# Editing a minibinder against Ribonuclease H1

The target is Ribonuclease H1 from true seals (Phocidae).

Target sequence: MTRLLAVARRVALAAVRCSTHGSSGLSMFYAVRRGRKAGVFQTWSECRAQVDRFPAARFKKFATEEEAWAFVRKPASPDGSEGEFVVVYTDGCCSSNGRRRARAGIGVYWGPGHPLNVGIRLPGRQTNQRAEIHAACKAIEQAKAQNIKKLVLYTDSMFTINGITNWVQGWKKNGWKTSTGKEVINKEDFMALEQLIQGMDIQWRKLTRSEESYRGWQDFVKTEDCKRSFSWSGNGCLTQKPPSQPQ

Starting binder: MSRRERREEFLEGLEELIMRFIQVVDEYRLARRRARNDSASRRRIDEIYRELFRELVQQLRELLAEYFGR

The two are predicted to dock like this:
Amino acid sequence: MTRLLAVARRVALAAVRCSTHGSSGLSMFYAVRRGRKAGVFQTWSECRAQVDRFPAARFKKFATEEEAWAFVRKPASPDGSEGEFVVVYTDGCCSSNGRRRARAGIGVYWGPGHPLNVGIRLPGRQTNQRAEIHAACKAIEQAKAQNIKKLVLYTDSMFTINGITNWVQGWKKNGWKTSTGKEVINKEDFMALEQLIQGMDIQWRKLTRSEESYRGWQDFVKTEDCKRSFSWSGNGCLTQKPPSQPQ
Amino acid sequence: MSRRERREEFLEGLEELIMRFIQVVDEYRLARRRARNDSASRRRIDEIYRELFRELVQQLRELLAEYFGR
Repeated sequence: MTRLLAVARRVALAAVRCSTHGSSGLSMFYAVRRGRKAGVFQTWSECRAQVDRFPAARFKKFATEEEAWAFVRKPASPDGSEGEFVVVYTDGCCSSNGRRRARAGIGVYWGPGHPLNVGIRLPGRQTNQRAEIHAACKAIEQAKAQNIKKLVLYTDSMFTINGITNWVQGWKKNGWKTSTGKEVINKEDFMALEQLIQGMDIQWRKLTRSEESYRGWQDFVKTEDCKRSFSWSGNGCLTQKPPSQPQ
Repeated sequence: MSRRERREEFLEGLEELIMRFIQVVDEYRLARRRARNDSASRRRIDEIYRELFRELVQQLRELLAEYFGR
């Protein structure tokens, strides 16, 4: 009697595992909240492509598409998975601020070997301040695509931090004008950033000089992947800033 | 690229920096005025704007170094 019950339990568990492993033809929905591409997939193979070797991937299987999409869009249970801040580092650089031949790039760093790490050319006018602002925009866009609501964002730009946390408040009320009635500098860039921060809980940090965080960021900007991403800029944007951290 | 073109690029970059300095000064004066009866807030404002001005000075140094080859 006891032996048969134990066998029956093992068979039932094996059947459940087989059913969840196979492409058995049953309609199952694989929800990816955090992965290479967030969304709902109908096969394990498609889901696995998004989550394999992806740091802190968040995914789950559901019987209905409606439940799967709810998982993708909504915070997880109160076990802290949605209440934790995620850290990102951003950098903008420009070969010559304000010059006609200036080349600017933006970098976003999520951690060693992270699939979302990028170094790309700045779109539009090539200036240092635009590069710093739009590096933050790119990080927030990536965070939103990963359903991250709580973000610690590091930047070396106090102009960006003070602009978004302080100046934008007043500018929205006065039509984005200086005290002399002229259009504020970087208006469009700060408008884009302000739009992106909606629905986000962002802690803005001036780049800390912790040696490990700084060293990891410096190592990223030296990689061949980062160098290839900046080949059009020609300025190696993220590698141009010397470390200036005192002990 | 000609000497004239390099000079024009430098002057455009310098003009942008000057306009940015003016904007930051205007915001600083406004922030100080709003905190005229709060010396803790005024000290915090001075710290923030000191860092902002350091960033602008560093950008000026980079512009000068690039133009003069130093």

Every structure and binding effect described here is predicted by computation, and none is measured in a laboratory.

## Step 1: Q23N

Q: In the starting design, our first parent, binder Q23 on helix 1 rests against target V184 and I185 and hydrogen-bonds to the I185 backbone. How does Q23N affect complex formation?

A: Complex formation is predicted to be strongly disfavoured. N23 touches target T178 and I185 and bonds to the E183 and I185 backbones, but the binder shifts, losing links to target R100, R101 and Q129. The shorter amide may reach its partners only by pulling the helix out of place. The parent stays.

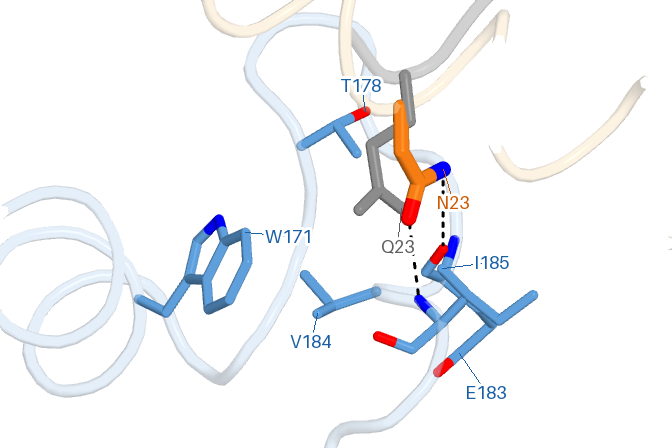
Q23N, with the old side chain gray, the new one orange, and target T178, E183, V184 and I185 blue. Throughout, dashed lines are the polar contacts of just the one model drawn; the description keeps to bonds found in a majority of the models.

## Step 2: E27Q

Q: Binder E27, further along helix 1, touches target W167 and hydrogen-bonds to W171. What is the net effect of E27Q on binding?

A: A net loss is predicted, so the edit is dropped. Q27 still touches target W167 but loses the bond to W171, perhaps because a neutral amide is a weaker acceptor than a carboxylate.

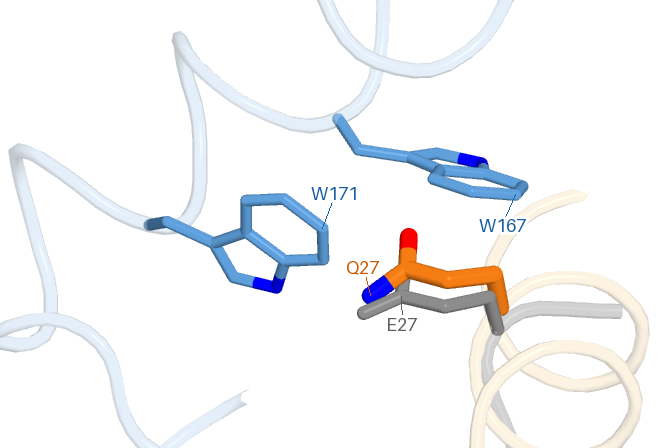
E27Q beside target W167 and W171.

## Step 3: G13R

Q: Binder G13, in helix 1, makes no lasting contact with the target. Does binding rise after G13R?

A: Yes, predicted binding rises, and this becomes the parent. R13 reaches target A102, and the binder resettles so that its E9 engages target R101 and the A102 backbone. These gains apparently outweigh the polar links lost to target R100, Q129 and S96. Replacing flexible glycine may also steady the helix.

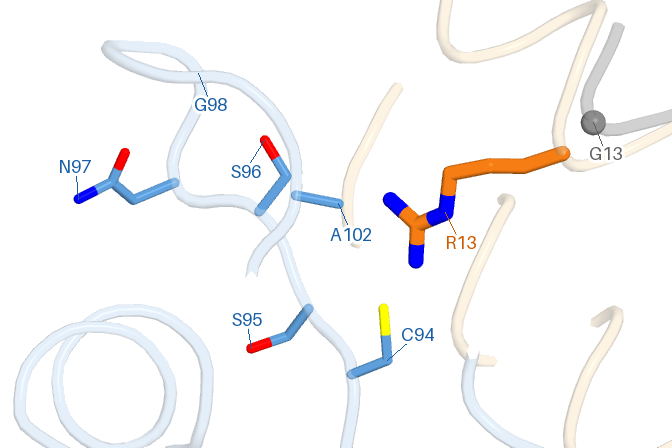
G13R with target C94 through G98 and A102.

## Step 4: R20N

Q: Binder R20, in helix 1, lies against target Q129 and F159. What does R20N do to complex formation?

A: Complex formation is predicted to be favoured, and the edit is carried forward. N20 keeps the contact with target F159 and hydrogen-bonds to N186. Binder E16, M19 and Q59 gain contacts with target T127, I185 and N128, respectively. A shorter side chain plausibly lets these neighbours settle closer.

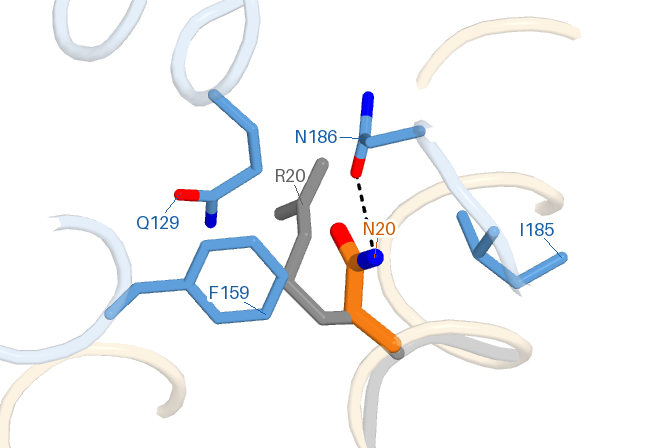
R20N among target Q129, F159, I185 and N186.

## Step 5: E55H

Q: Binder E55, in helix 2, touches target S157 and M158 and hydrogen-bonds to the backbone of M158 and F159. What is the net effect of E55H?

A: The prediction is a net loss in binding, and the parent stands. H55 gives up those contacts for a hydrogen bond to target E132. Target M158 and F159 begin a helix, where exposed backbone NH groups typically welcome a carboxylate, so histidine is probably a poor substitute.

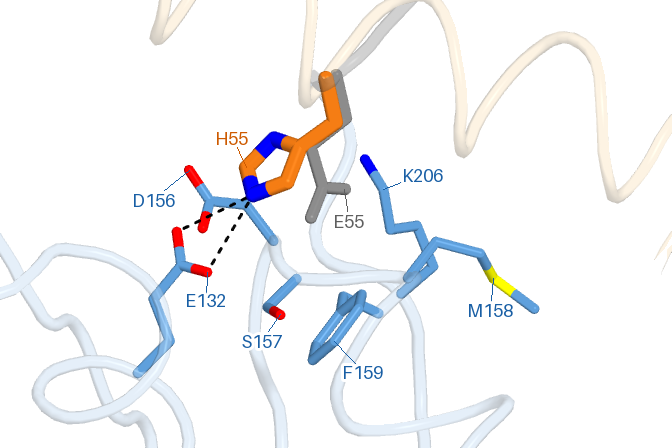
E55H with target E132, S157, M158 and F159.

## Step 6: M19H

Q: Binder M19, in helix 1, leans on target I185. Does M19H raise binding?

A: No, predicted binding stays about flat, and M19 is retained. H19 also touches target I185, suggesting that either side chain serves. The bond from binder N20 to target N186 disappears with little apparent cost.

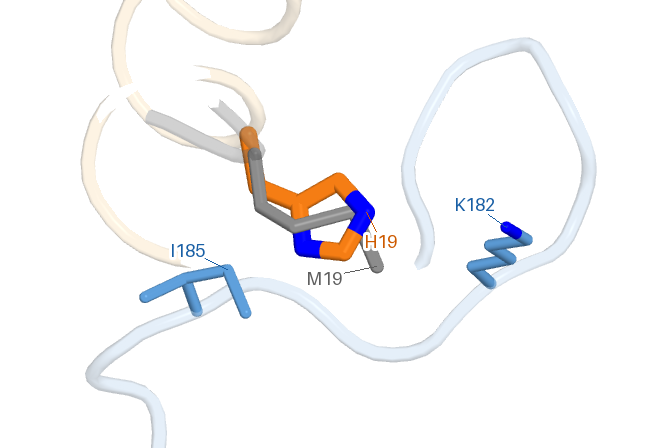
M19H near target K182 and I185.

## Step 7: E55T

Q: Binder E55 sits against target S157 and M158, bonding to the M158 and F159 backbone. How does complex formation respond to E55T?

A: It is predicted to be disfavoured, so E55 stays. T55 finds no stable partner, and binder E51 and L52 lose touch with target M158 and N162, respectively. Threonine is probably too short to reach the backbone and, like histidine, lacks the negative charge.

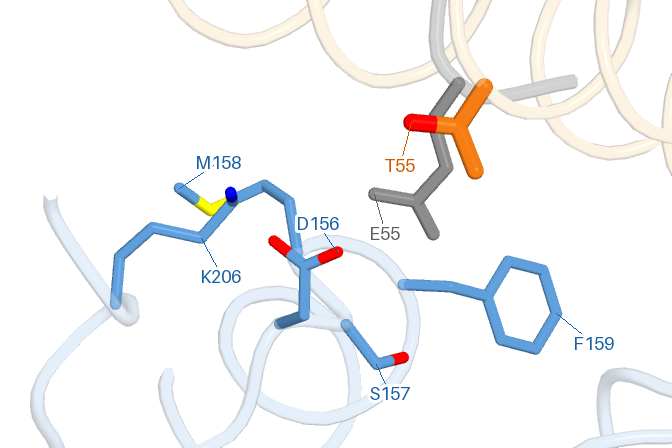
E55T with target S157, M158, F159 and K206.

## Step 8: M1Y

Q: Binder M1, ahead of helix 1, touches target R100 and R101 and shares a backbone-to-backbone hydrogen bond with R99. What net effect does M1Y have?

A: Essentially no net effect on binding is predicted, and the parent is unchanged. Y1 lies along target R99, R100 and R101 without the backbone bond, while binder E5 gains a salt bridge to R101. Gains and losses may roughly cancel.

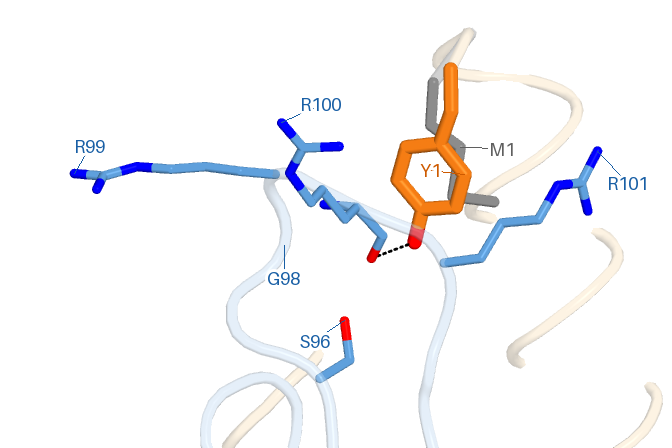
M1Y beside target R99, R100 and R101.

## Step 9: Y49F

Q: Binder Y49, in helix 2, both presses against target W167 and hydrogen-bonds to it. Does binding rise with Y49F?

A: No, it is predicted to fall, and Y49 stays. F49 keeps the contact with target W167 but has no hydroxyl for the bond, and binder V24 loses touch with that tryptophan. The hydroxyl seems to help hold this patch together.

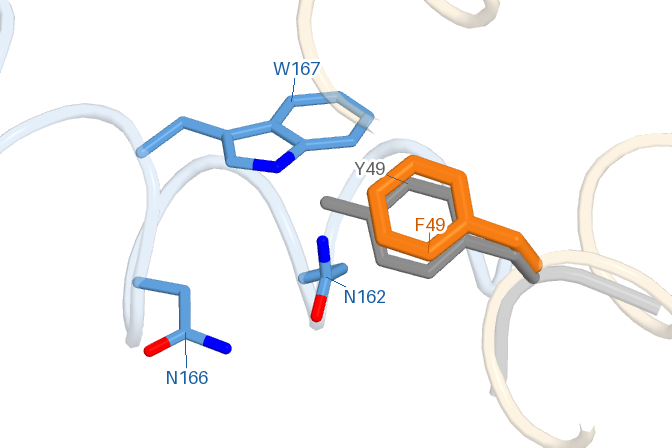
Y49F with target N162, N166 and W167.

## Step 10: E51Q

Q: Binder E51, in helix 2, touches target M158 and forms a salt bridge with K206. How does E51Q affect complex formation?

A: It is predicted to leave complex formation about the same, and the edit is not adopted. Q51 loses the salt bridge and only grazes target M158, so these contacts appear to contribute little in this parent.

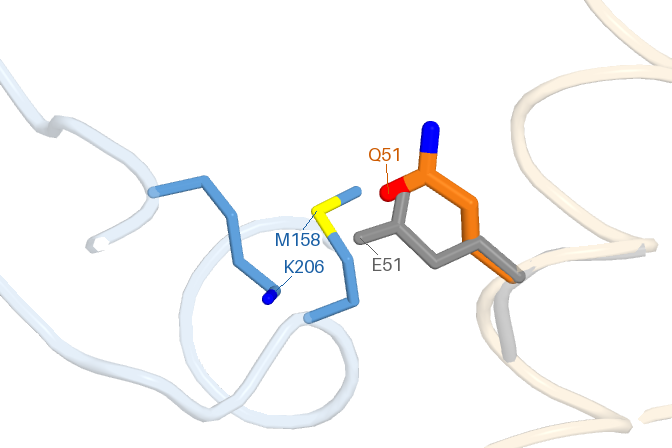
E51Q beside target M158 and K206.

## Step 11: Q59R+E66R

Q: In helix 2, binder Q59 touches target N128 and hydrogen-bonds to Q129, while binder E66 touches target S95 and bonds to the S96 backbone. What is the net effect of Q59R+E66R?

A: A net loss in binding is computed, and neither edit is kept. R59 trades the bond to target Q129 for a salt bridge with E132. R66 touches target S96 and bonds to the C94 backbone. Extra positive charge may suit this arginine-rich site poorly, though neither edit can be singled out.

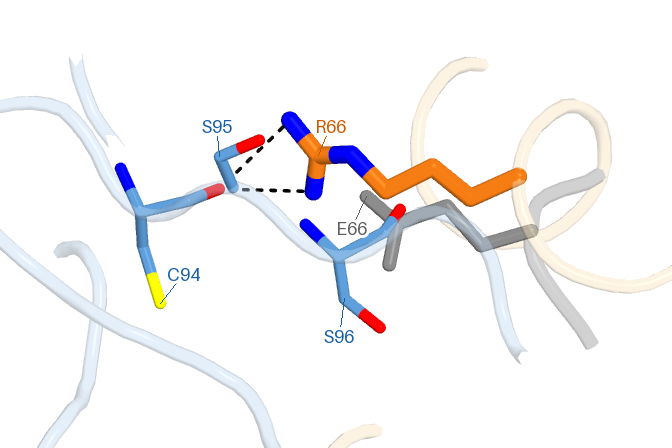
E66R with target C94, S95 and S96.

## Step 12: N20D+L52M

Q: Binder N20 touches target F159 and bonds to N186, while binder L52, in helix 2, nestles among target M158, F159, N162 and W167. Does binding rise after N20D+L52M?

A: Yes, a rise is predicted, and both edits enter the parent. D20 only brushes target Q129, I185 and N186, and M52 keeps leucine's partners. Binder E12 gains a salt bridge to target R101, and binder I48 reaches target N162. Flexible methionine may fit more snugly, or aspartate may complement the site's positive charge, but the contacts do not settle which edit helps.

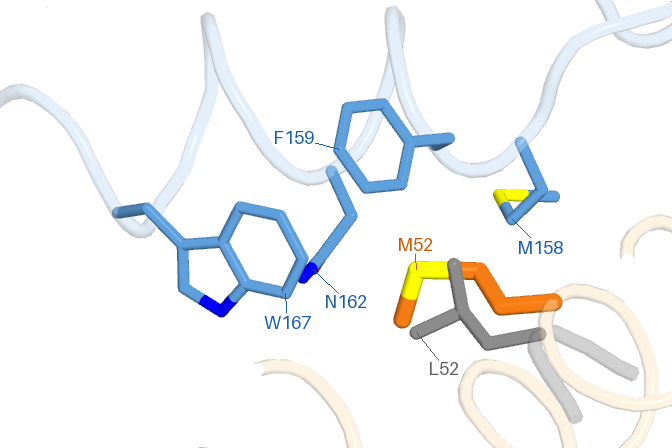
L52M among target M158, F159, N162 and W167.

## Step 13: E9K+E51D

Q: Binder E9, in helix 1, forms a salt bridge with target R101 and bonds to the A102 backbone, while binder E51 contacts target M158 and K206. What does E9K+E51D do to complex formation?

A: It is predicted to be heavily disfavoured, so the parent stays. K9 has no lasting partner, and D51 keeps only target M158. Binder M1, E12 and R13 also lose links to the target's R99–A102 loop. Repulsion between lysine and that loop's arginines is a likely contributor, although the edits are not separated.

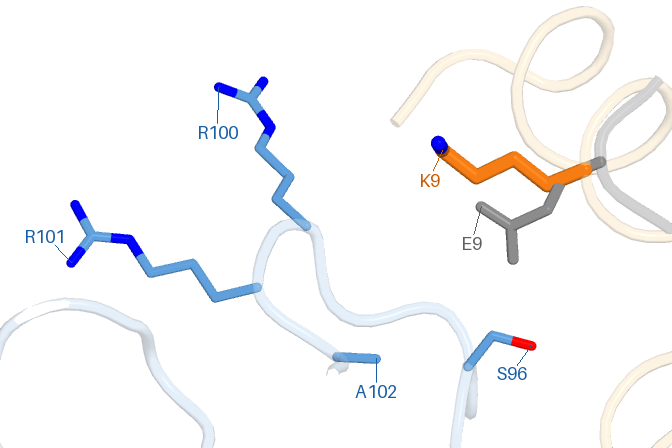
E9K with target S96, R100, R101 and A102.

## Step 14: M19F+E55I

Q: Binder M19 now just grazes target I185, while binder E55 holds the backbone of target M158 and F159 and forms a salt bridge with K206. What is the net effect of M19F+E55I?

A: A large net loss in binding is predicted, and both edits are discarded. The variant cannot be placed reliably on the target, so its contacts are unknown. Losing the E55 carboxylate is a plausible cause given steps 5 and 7, but M19F may contribute too.

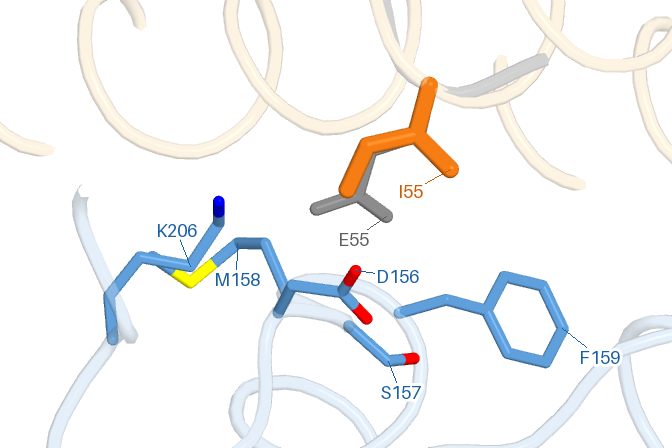
E55I, with the variant overlaid on the parent's pose, near target S157, M158, F159 and K206.

## Step 15: E9W

Q: Binder E9 lies against target R101 and A102, secured by its salt bridge and backbone bond. Does E9W raise binding?

A: No, predicted binding falls, and E9 stays. W9 touches target S96 and A102 but makes neither polar link, and binder M1, E12 and R13 again lose contacts with the loop. Glutamate here seems to anchor its neighbours in a way that bulk cannot.

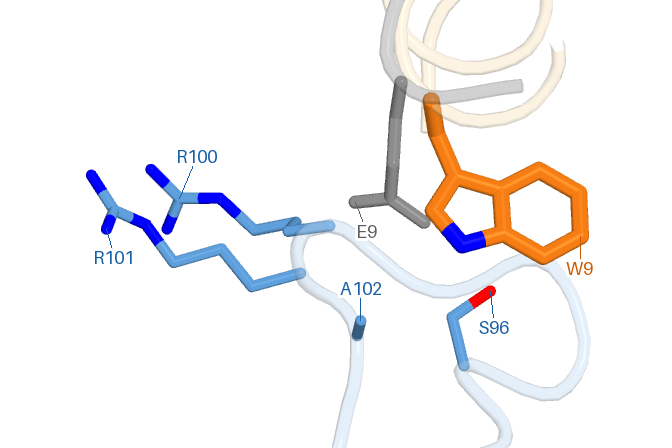
E9W with target S96, R100, R101 and A102.

## The final design

The overall best design comes from step 12 and is predicted to bind far better than the start. It carries G13R+R20D+L52M, with position 20 changed by way of asparagine.

Final binder: MSRRERREEFLERLEELIMDFIQVVDEYRLARRRARNDSASRRRIDEIYREMFRELVQQLRELLAEYFGR

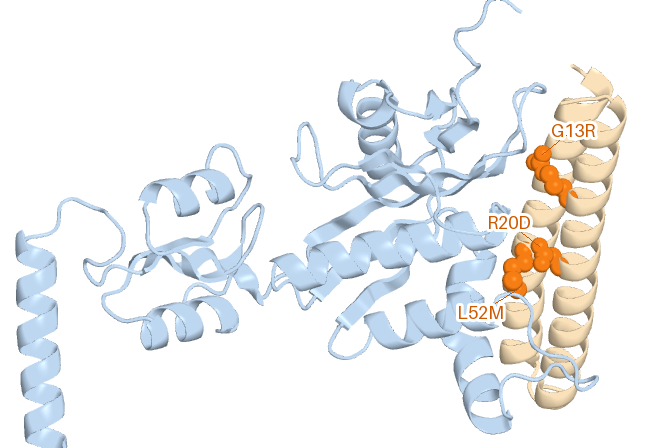
The final complex, with the target pale blue, the binder pale orange and side chains that differ from the start as orange spheres.

## What this target wants

On binder helix 1, the predictions favour glutamate at position 9, facing target R101, and arginine over glycine at 13, beside target A102. They prefer a short polar residue to arginine at 20, glutamine to asparagine at 23, and glutamate to glutamine at 27.

On helix 2, they favour glutamate at 55 against the backbone of target M158 and F159, and tyrosine with its hydroxyl at 49 against target W167. A hydrophobic residue at 52 sits between those partners, though methionine is tested only alongside N20D.

Binder positions 1, 19 and 51 each tolerate the single edit tried. The predictions argue against removing the carboxylate at 9 or 55, shortening 23, or placing arginines at both 59 and 66.